Engineer: The target is the bacterial nucleoid-associated protein COB02_09020: MNDQMSKLLKQAQQMQTDMQDKQSRLNDMTFTGSAGGGMAEVVVDGQMNVKSVKIMPEAVDPDDVEMLEDVILAAIQEAQKKASEEKETEMSSVMGGLKIPGLF

The starting design is a nanobody: QVQLVESGGGLVQPGGSLRLSCAASRSISSSVIYGWYRQAPGKERESVASHFTRRYAEYADSVKGRFTISRDNAKNTVYLQMNSLKPEDTAVYYCTTKEVLTGELSWGQGTQVTVSS

The two are predicted to dock like this:
């Protein structure tokens, strides 16, 4: 009984270490979203921080600012979706190694 | 649901011109990218032109300099002016709309363009 609790604690500790390693790798990654055929390009990191926004100047129309706003928003959403999917993939590999006796 | 109806297709000789029209069933209040796709017999659909703003459109390399996409917001209509037509432009041409924020794509039923002597 105490031996099962000791194995559980070691597995939990290893999972925490693996999560920290994966999070550190994600912090060094960037993810790019674009929309409007390249009118806007946005880069985020693994923590969803926006690192850059690039806009194609010749596509900007002062009489249609709503299109520009929507394209920028769509590019942000694509970049953040890519980052979220990568985070899920990394966390899935850590969680898949976790074994907790009696849980589920 | 936006319904799209294409018109203006037909038979034309090589080197000729056609103007395709695409009417939307209602006004669109959100940001929309208008496009034209085509599908030749035995081939997959391919993008031909996309209209993003009055100042920005994109074209397939095979049609650059020959085709021009334009839009008339008052008529809820987008156009494809096709000049210097070639036999390889023979296809069914489809009008499309893509909502910028949702990615929702709508298609028309298509209009046949045949370039032959």

How does it sit on the target?

Analyst: All the structures and binding effects here come from computation, not measurement. Numbering runs sequentially along each chain, without an antibody scheme. In the binder's CDR2, F52 lies against target G36, G37 and M39, and Y56 against target M39, M56 and A59. Binder T53 touches target M39 and hydrogen-bonds to the backbone of A59, while binder R54 forms salt bridges with target D61 and D63.

The other loops meet a target helix. S31 in CDR1 rests on its M67 and D70, hydrogen-bonding to the latter, and V100 and L101 in CDR3 together cover its M67, D70, V71 and L73. Each candidate is compared with the parent, the best design so far.

Engineer: What does I33Y in CDR1 do?

Analyst: The predicted effect is strongly negative. Isoleucine only grazes target G36, and the tyrosine candidate cannot be placed reliably. There may be too little room for a ring.

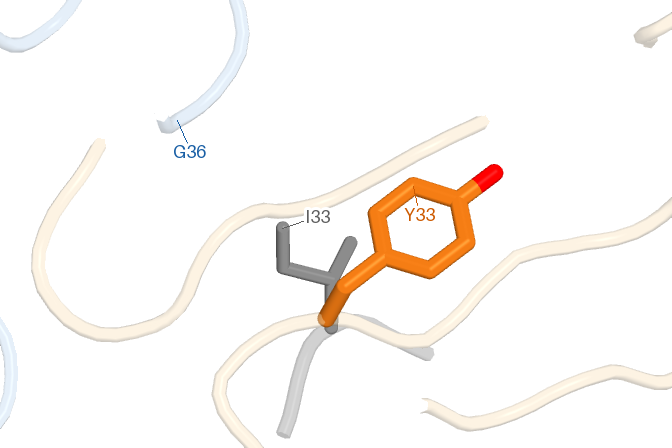
I33Y near target G36, overlaid on the parent's pose, with the old side chain gray, the new one orange and target residues blue. Here and below, any dashes link polar atoms that lie close in one sampled model; the discussion ignores those that don't recur across predictions.

Engineer: And V32M, next door?

Analyst: It comes out far behind in the prediction. Valine makes marginal contact with target M67, and methionine yields no dependable pose. The short, branched side chain may support the loop's shape, but the contacts alone do not explain the loss.

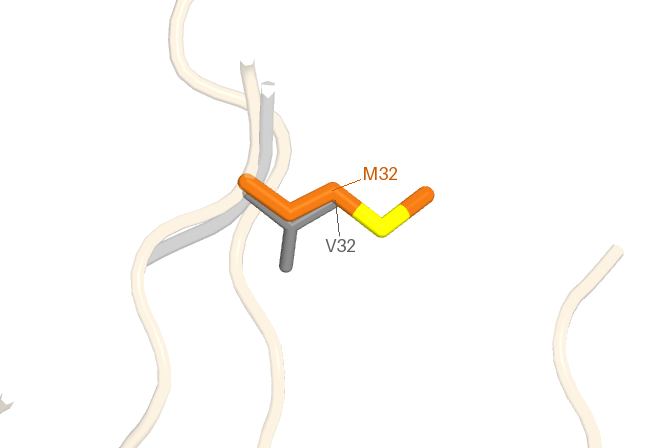
Close-up of V32M in the binder.

Engineer: What about S31D?

Analyst: That candidate is predicted to bind much more weakly. Serine hydrogen-bonds to target D70, so aspartate would put one negative charge beside another. Repulsion is plausible, though there is no trustworthy structure to show it.

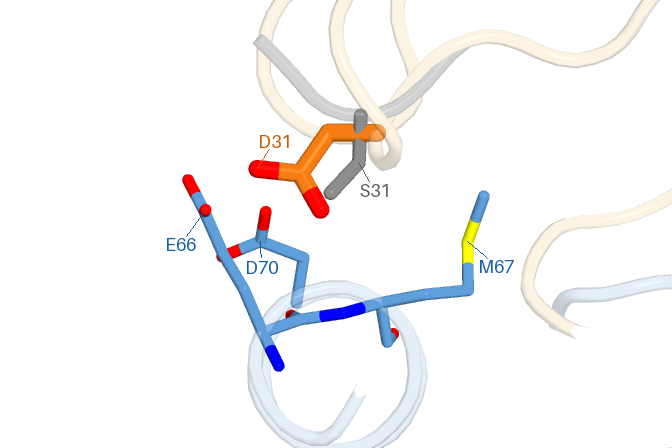
S31D overlaid on the parent's pose, with target E66, M67 and D70.

Engineer: Suppose I33A is paired with Y56Q in CDR2.

Analyst: The pair falls far behind in the prediction, with no settled placement. Alanine shortens a side chain near target G36, and glutamine removes the ring lying on target M39, M56 and A59. Either mutation could be responsible.

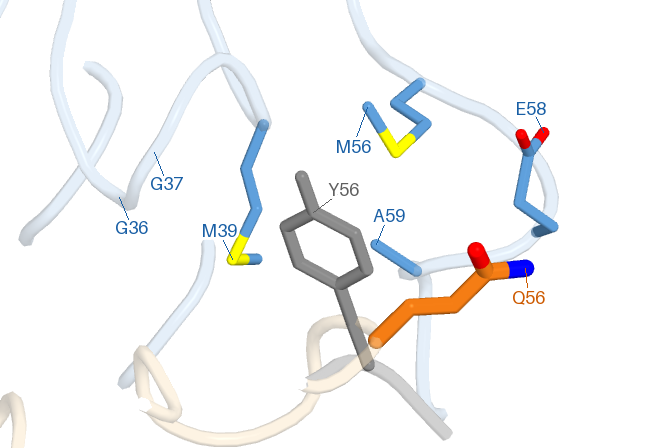
Y56Q overlaid on the parent's pose, near target M39, M56 and A59.

Engineer: How do S31L and F52Y fare together?

Analyst: Their predicted effect is strongly negative, and the pose is uncertain. Leucine cannot make serine's side-chain hydrogen bond to target D70, while tyrosine adds a hydroxyl to the ring against target G36, G37 and M39. This candidate does not separate the two.

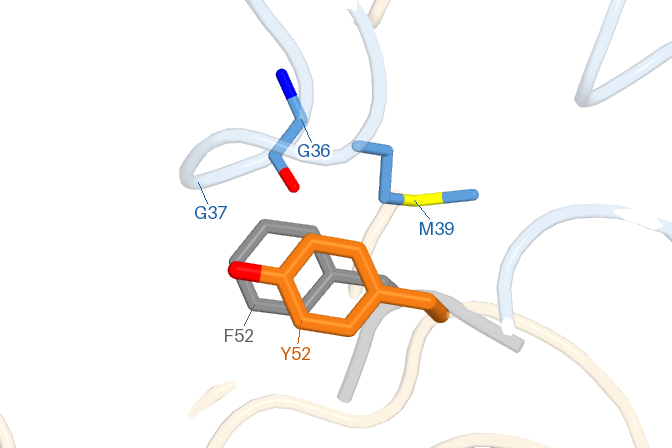
F52Y with target G36, G37 and M39.

Engineer: What happens with Y56F alone?

Analyst: It is predicted to bind more weakly. Phenylalanine retains the ring that meets target M39, M56 and A59 in the parent, yet no clear binding arrangement emerges. That suggests the hydroxyl matters, although the parent's contacts do not show why.

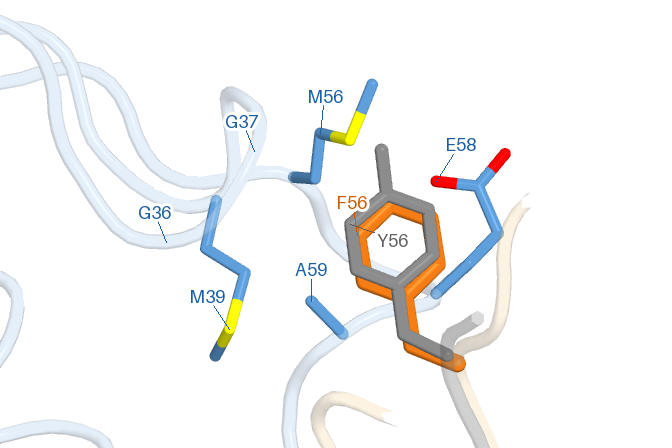
Y56F beside target G37, M39, M56 and A59.

Engineer: And Y56E?

Analyst: It ends up far behind in the prediction, with its placement unresolved. Glutamate replaces a broad ring with a charged group, which probably suits the target's two nonpolar methionines poorly.

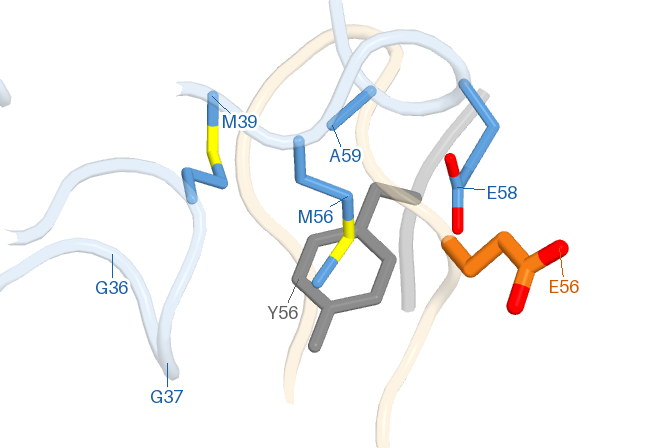
Y56E overlaid on the parent's pose, with target M39, M56 and A59.

Engineer: What about Y56K with V100I in CDR3?

Analyst: Much weaker binding is predicted, without a reliable pose. Lysine brings a charge to target M39 and M56, and isoleucine adds bulk where valine meets target M67, D70 and V71. The loss could come from either site.

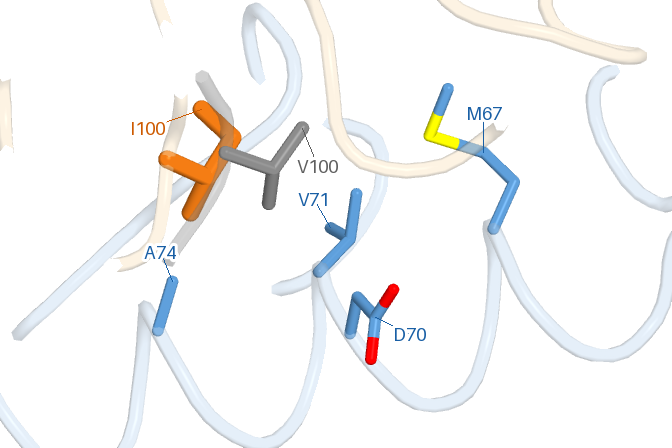
V100I overlaid on the parent's pose, with target M67, D70, V71 and A74.

Engineer: And Y56R with E58V, both in the binder's CDR2?

Analyst: The predicted effect is large and negative. Arginine takes away tyrosine's aromatic face, and valine replaces a glutamate that only brushes target G37. Lost packing on the methionines is a reasonable guess, but the new contacts are uncertain and neither mutation is isolated.

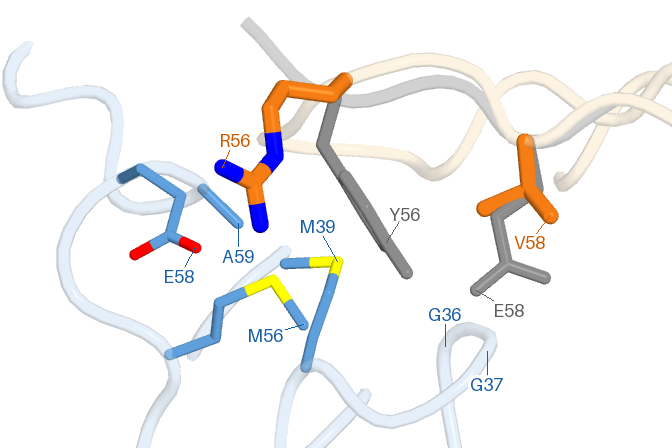
Y56R and E58V overlaid on the parent's pose, near target G37, M39, M56 and A59.

Engineer: What does T53Y do in that loop?

Analyst: It comes out far behind in the prediction. Threonine fits against target M39 and bonds to the backbone of target A59. Tyrosine gives no convincing pose, perhaps because its ring crowds the site and carries the hydroxyl too far out.

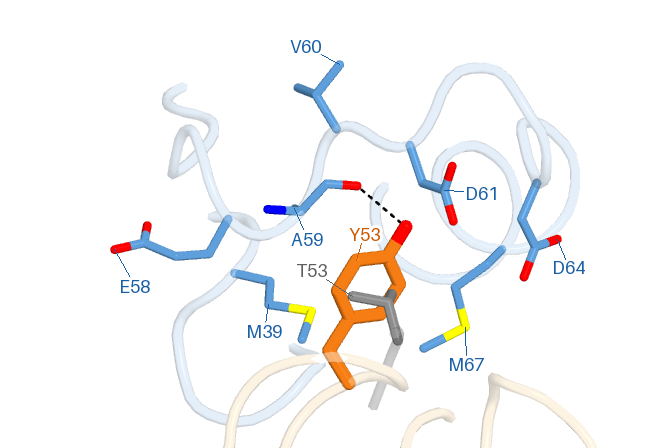
T53Y among target M39, A59, D61 and M67.

Engineer: How about S30G in CDR1?

Analyst: This one is predicted to bind more tightly, and it becomes the parent. Serine has no lasting target contact, and glycine just skims target E66. The larger changes are in CDR2. Binder T53 gives up target M39 and its bond to A59, hydrogen-bonds to target D61 instead, and meets target D64 and M67. Binder R54 loses its salt bridge to D61. Glycine allows backbone angles that serine disfavors, which may let the nanobody settle differently.

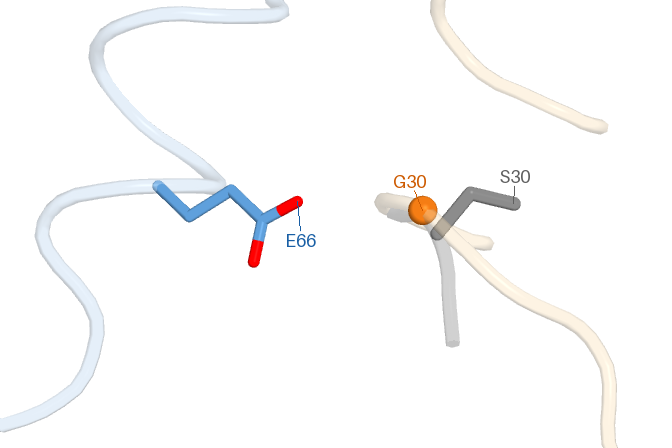
S30G with target E66.

Engineer: On that parent, what do S31K and Y56D do?

Analyst: Their predicted effect is strongly negative, leaving no dependable pose. Lysine replaces a small residue held to target D70 through both side chain and backbone, and aspartate replaces the ring on target M39 and M56. Any attraction between lysine and D70 appears insufficient to offset the combined changes.

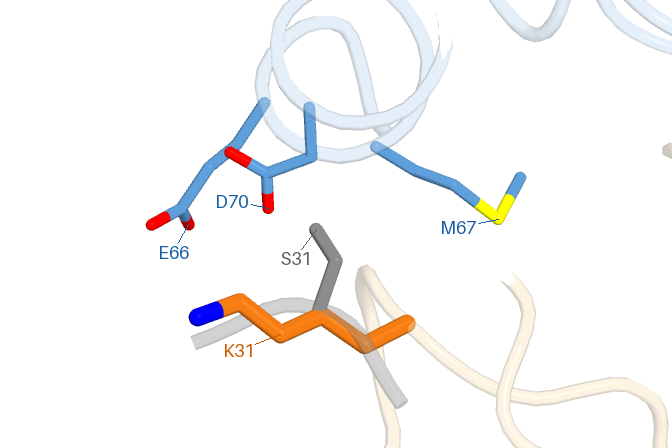
S31K with target E66, M67 and D70.

Engineer: What about I28S in CDR1 with R54P in CDR2?

Analyst: The pair comes out ahead in the prediction, so both join S30G in the parent. Binder position 28 has no persistent target contact before or after. At 54, a salt bridge to target D63 gives way to proline resting on target D61. Binder T53 leaves target D61 and D64, touches A59 and bonds to the backbone of target E58, while binder Y56 gains a hydrogen bond to the backbone of target G37. Proline may stiffen CDR2 in a useful shape, though I28S could contribute too.

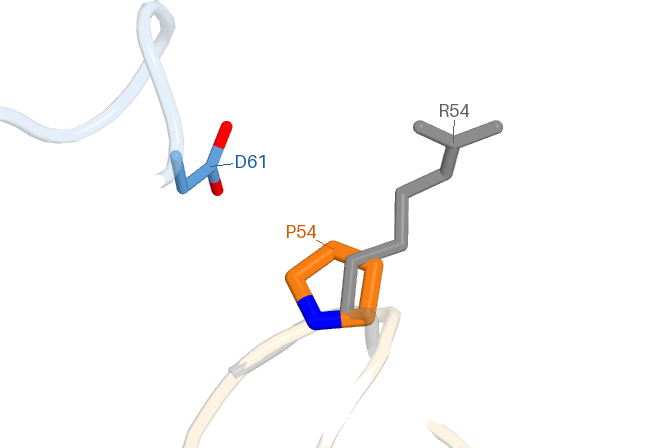
R54P with target D61, the earlier binder overlaid on the new pose.

Engineer: How does Y56I fare from there?

Analyst: It is predicted to bind more weakly. Isoleucine keeps contact with target M56 and E58 and picks up A59, but loses target M39 and the hydrogen bond to G37. Being nonpolar seems insufficient here without tyrosine's reach and hydroxyl.

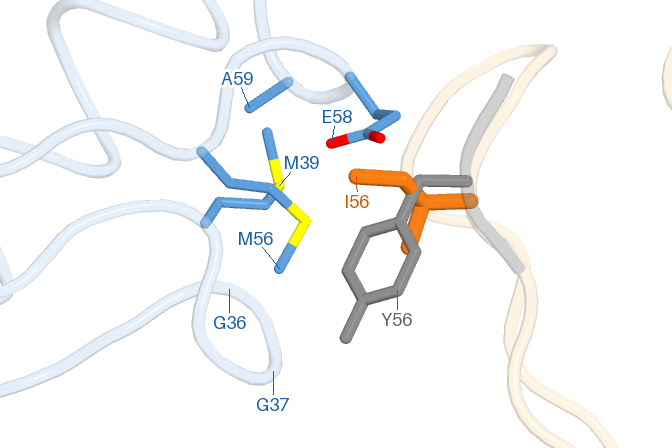
Y56I with target G37, M39, M56, E58 and A59.

Engineer: And L101I in CDR3?

Analyst: The prediction is essentially unchanged, so leucine stays. Both side chains lie against target D70 and L73, and only leucine reaches A74. That extra contact apparently counts for little.

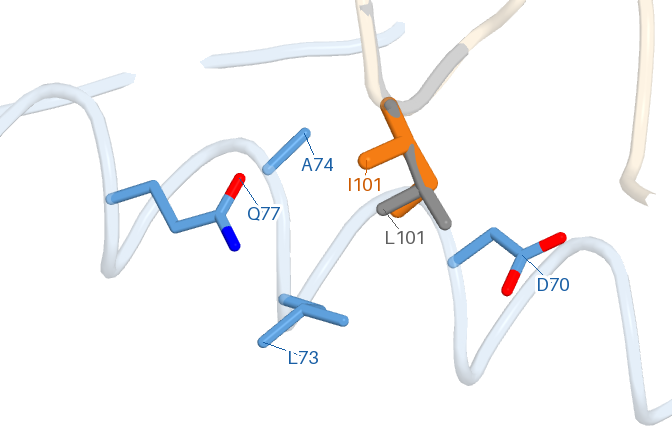
L101I with target D70, L73, A74 and Q77.

Engineer: What if V100S and L101Y come together?

Analyst: That candidate falls far behind in the prediction and cannot be positioned with confidence. Serine gives up valine's nonpolar surface against target D70 and V71, while tyrosine is bulkier than the leucine on target D70, L73 and A74. Either could spoil the fit along the helix.

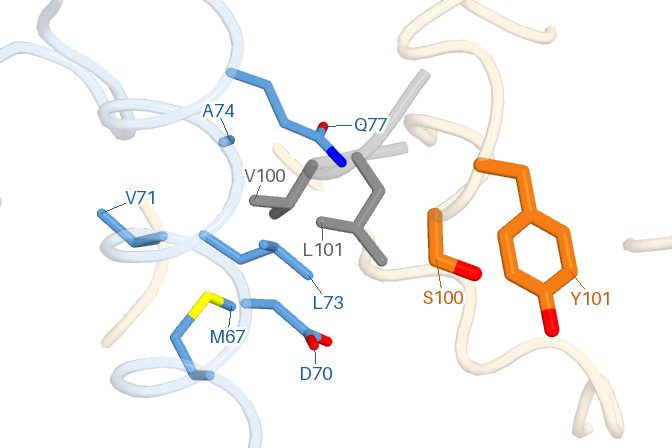
V100S and L101Y overlaid on the parent's pose, with target D70, V71, L73 and A74.

Engineer: What about L105V, further along CDR3?

Analyst: Its predicted effect is about neutral, and the parent stands. Neither side chain holds a contact with the target. Binder R55 gains a hydrogen bond to the backbone of target P57, without evident benefit.

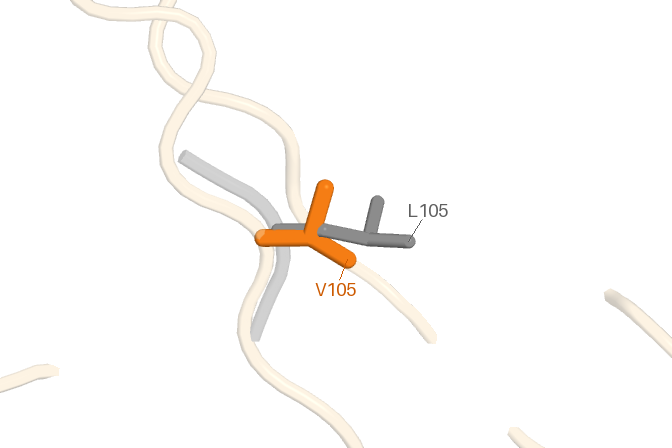
Close-up of L105V in the binder.

Engineer: And S31A with F52Y?

Analyst: They come out about level in the prediction and are not carried forward. Alanine loses serine's hydrogen bonds to the target's D70 side chain and M67 backbone, but its own backbone still bonds to D70, and it nestles against target E66, M67 and D70. Tyrosine keeps phenylalanine's contacts with target G36, G37 and M39. This hints that leucine is the problem in the earlier S31L and F52Y pair, although the parent differs.

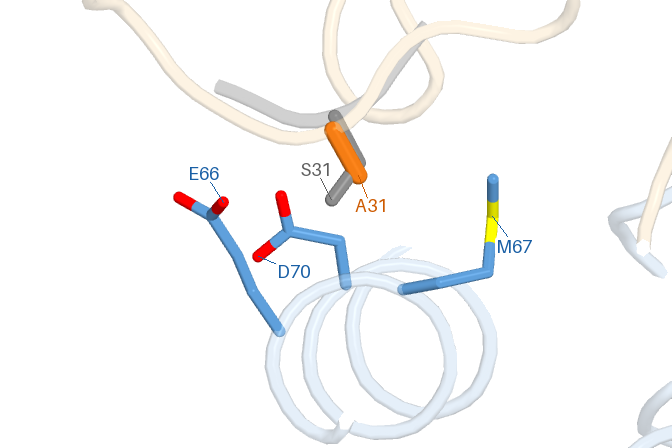
S31A with target E66, M67 and D70.

Engineer: Which design is best overall?

Analyst: The one carrying I28S, S30G and R54P. It is predicted to bind much more tightly than the start, with moderate confidence in the modelled interface. Its sequence is: QVQLVESGGGLVQPGGSLRLSCAASRSSSGSVIYGWYRQAPGKERESVASHFTPRYAEYADSVKGRFTISRDNAKNTVYLQMNSLKPEDTAVYYCTTKEVLTGELSWGQGTQVTVSS

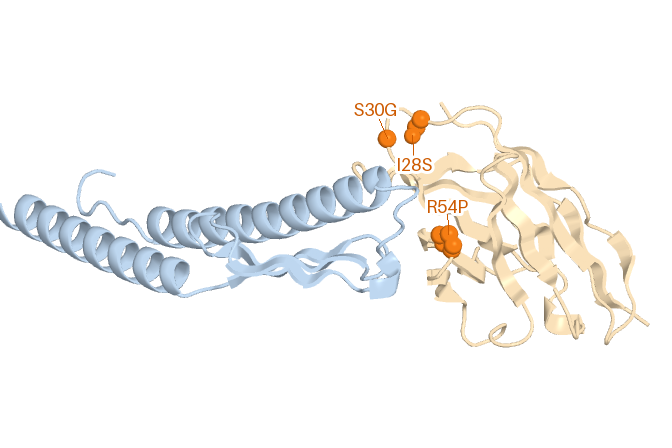
The whole final complex, with the target pale blue, the binder pale orange and side chains that differ from the start as orange spheres.

Engineer: So what does this target want from a binder?

Analyst: The predictions favor covering two patches. Around target G36, G37, M39 and M56, they favor aromatic side chains from CDR2. Binder 52 takes phenylalanine, with tyrosine tolerated alongside S31A. Binder 56 does best as tyrosine, which can both lie on the methionines and bond to the target's backbone. Every candidate replacing it falls behind, less severely with phenylalanine or isoleucine. Nearby, a compact threonine at binder 53 is favored over tyrosine.

On the target helix from M67 to A74, the predictions favor a small residue at binder 31, whose backbone can reach target D70, and aliphatic side chains in CDR3: valine at 100 and leucine or isoleucine at 101. The predicted gains come from glycine at binder 30 and from serine at 28 paired with proline at 54, probably by adjusting how the loops sit, and they come despite the loss of salt bridges. The changes to avoid in the binder are charge at 56, acid at 31 and larger side chains at 32, 33 or 53. On the less certain evidence of paired mutations, bulk at 31 and polar replacements at 100 and 101 are disfavored too.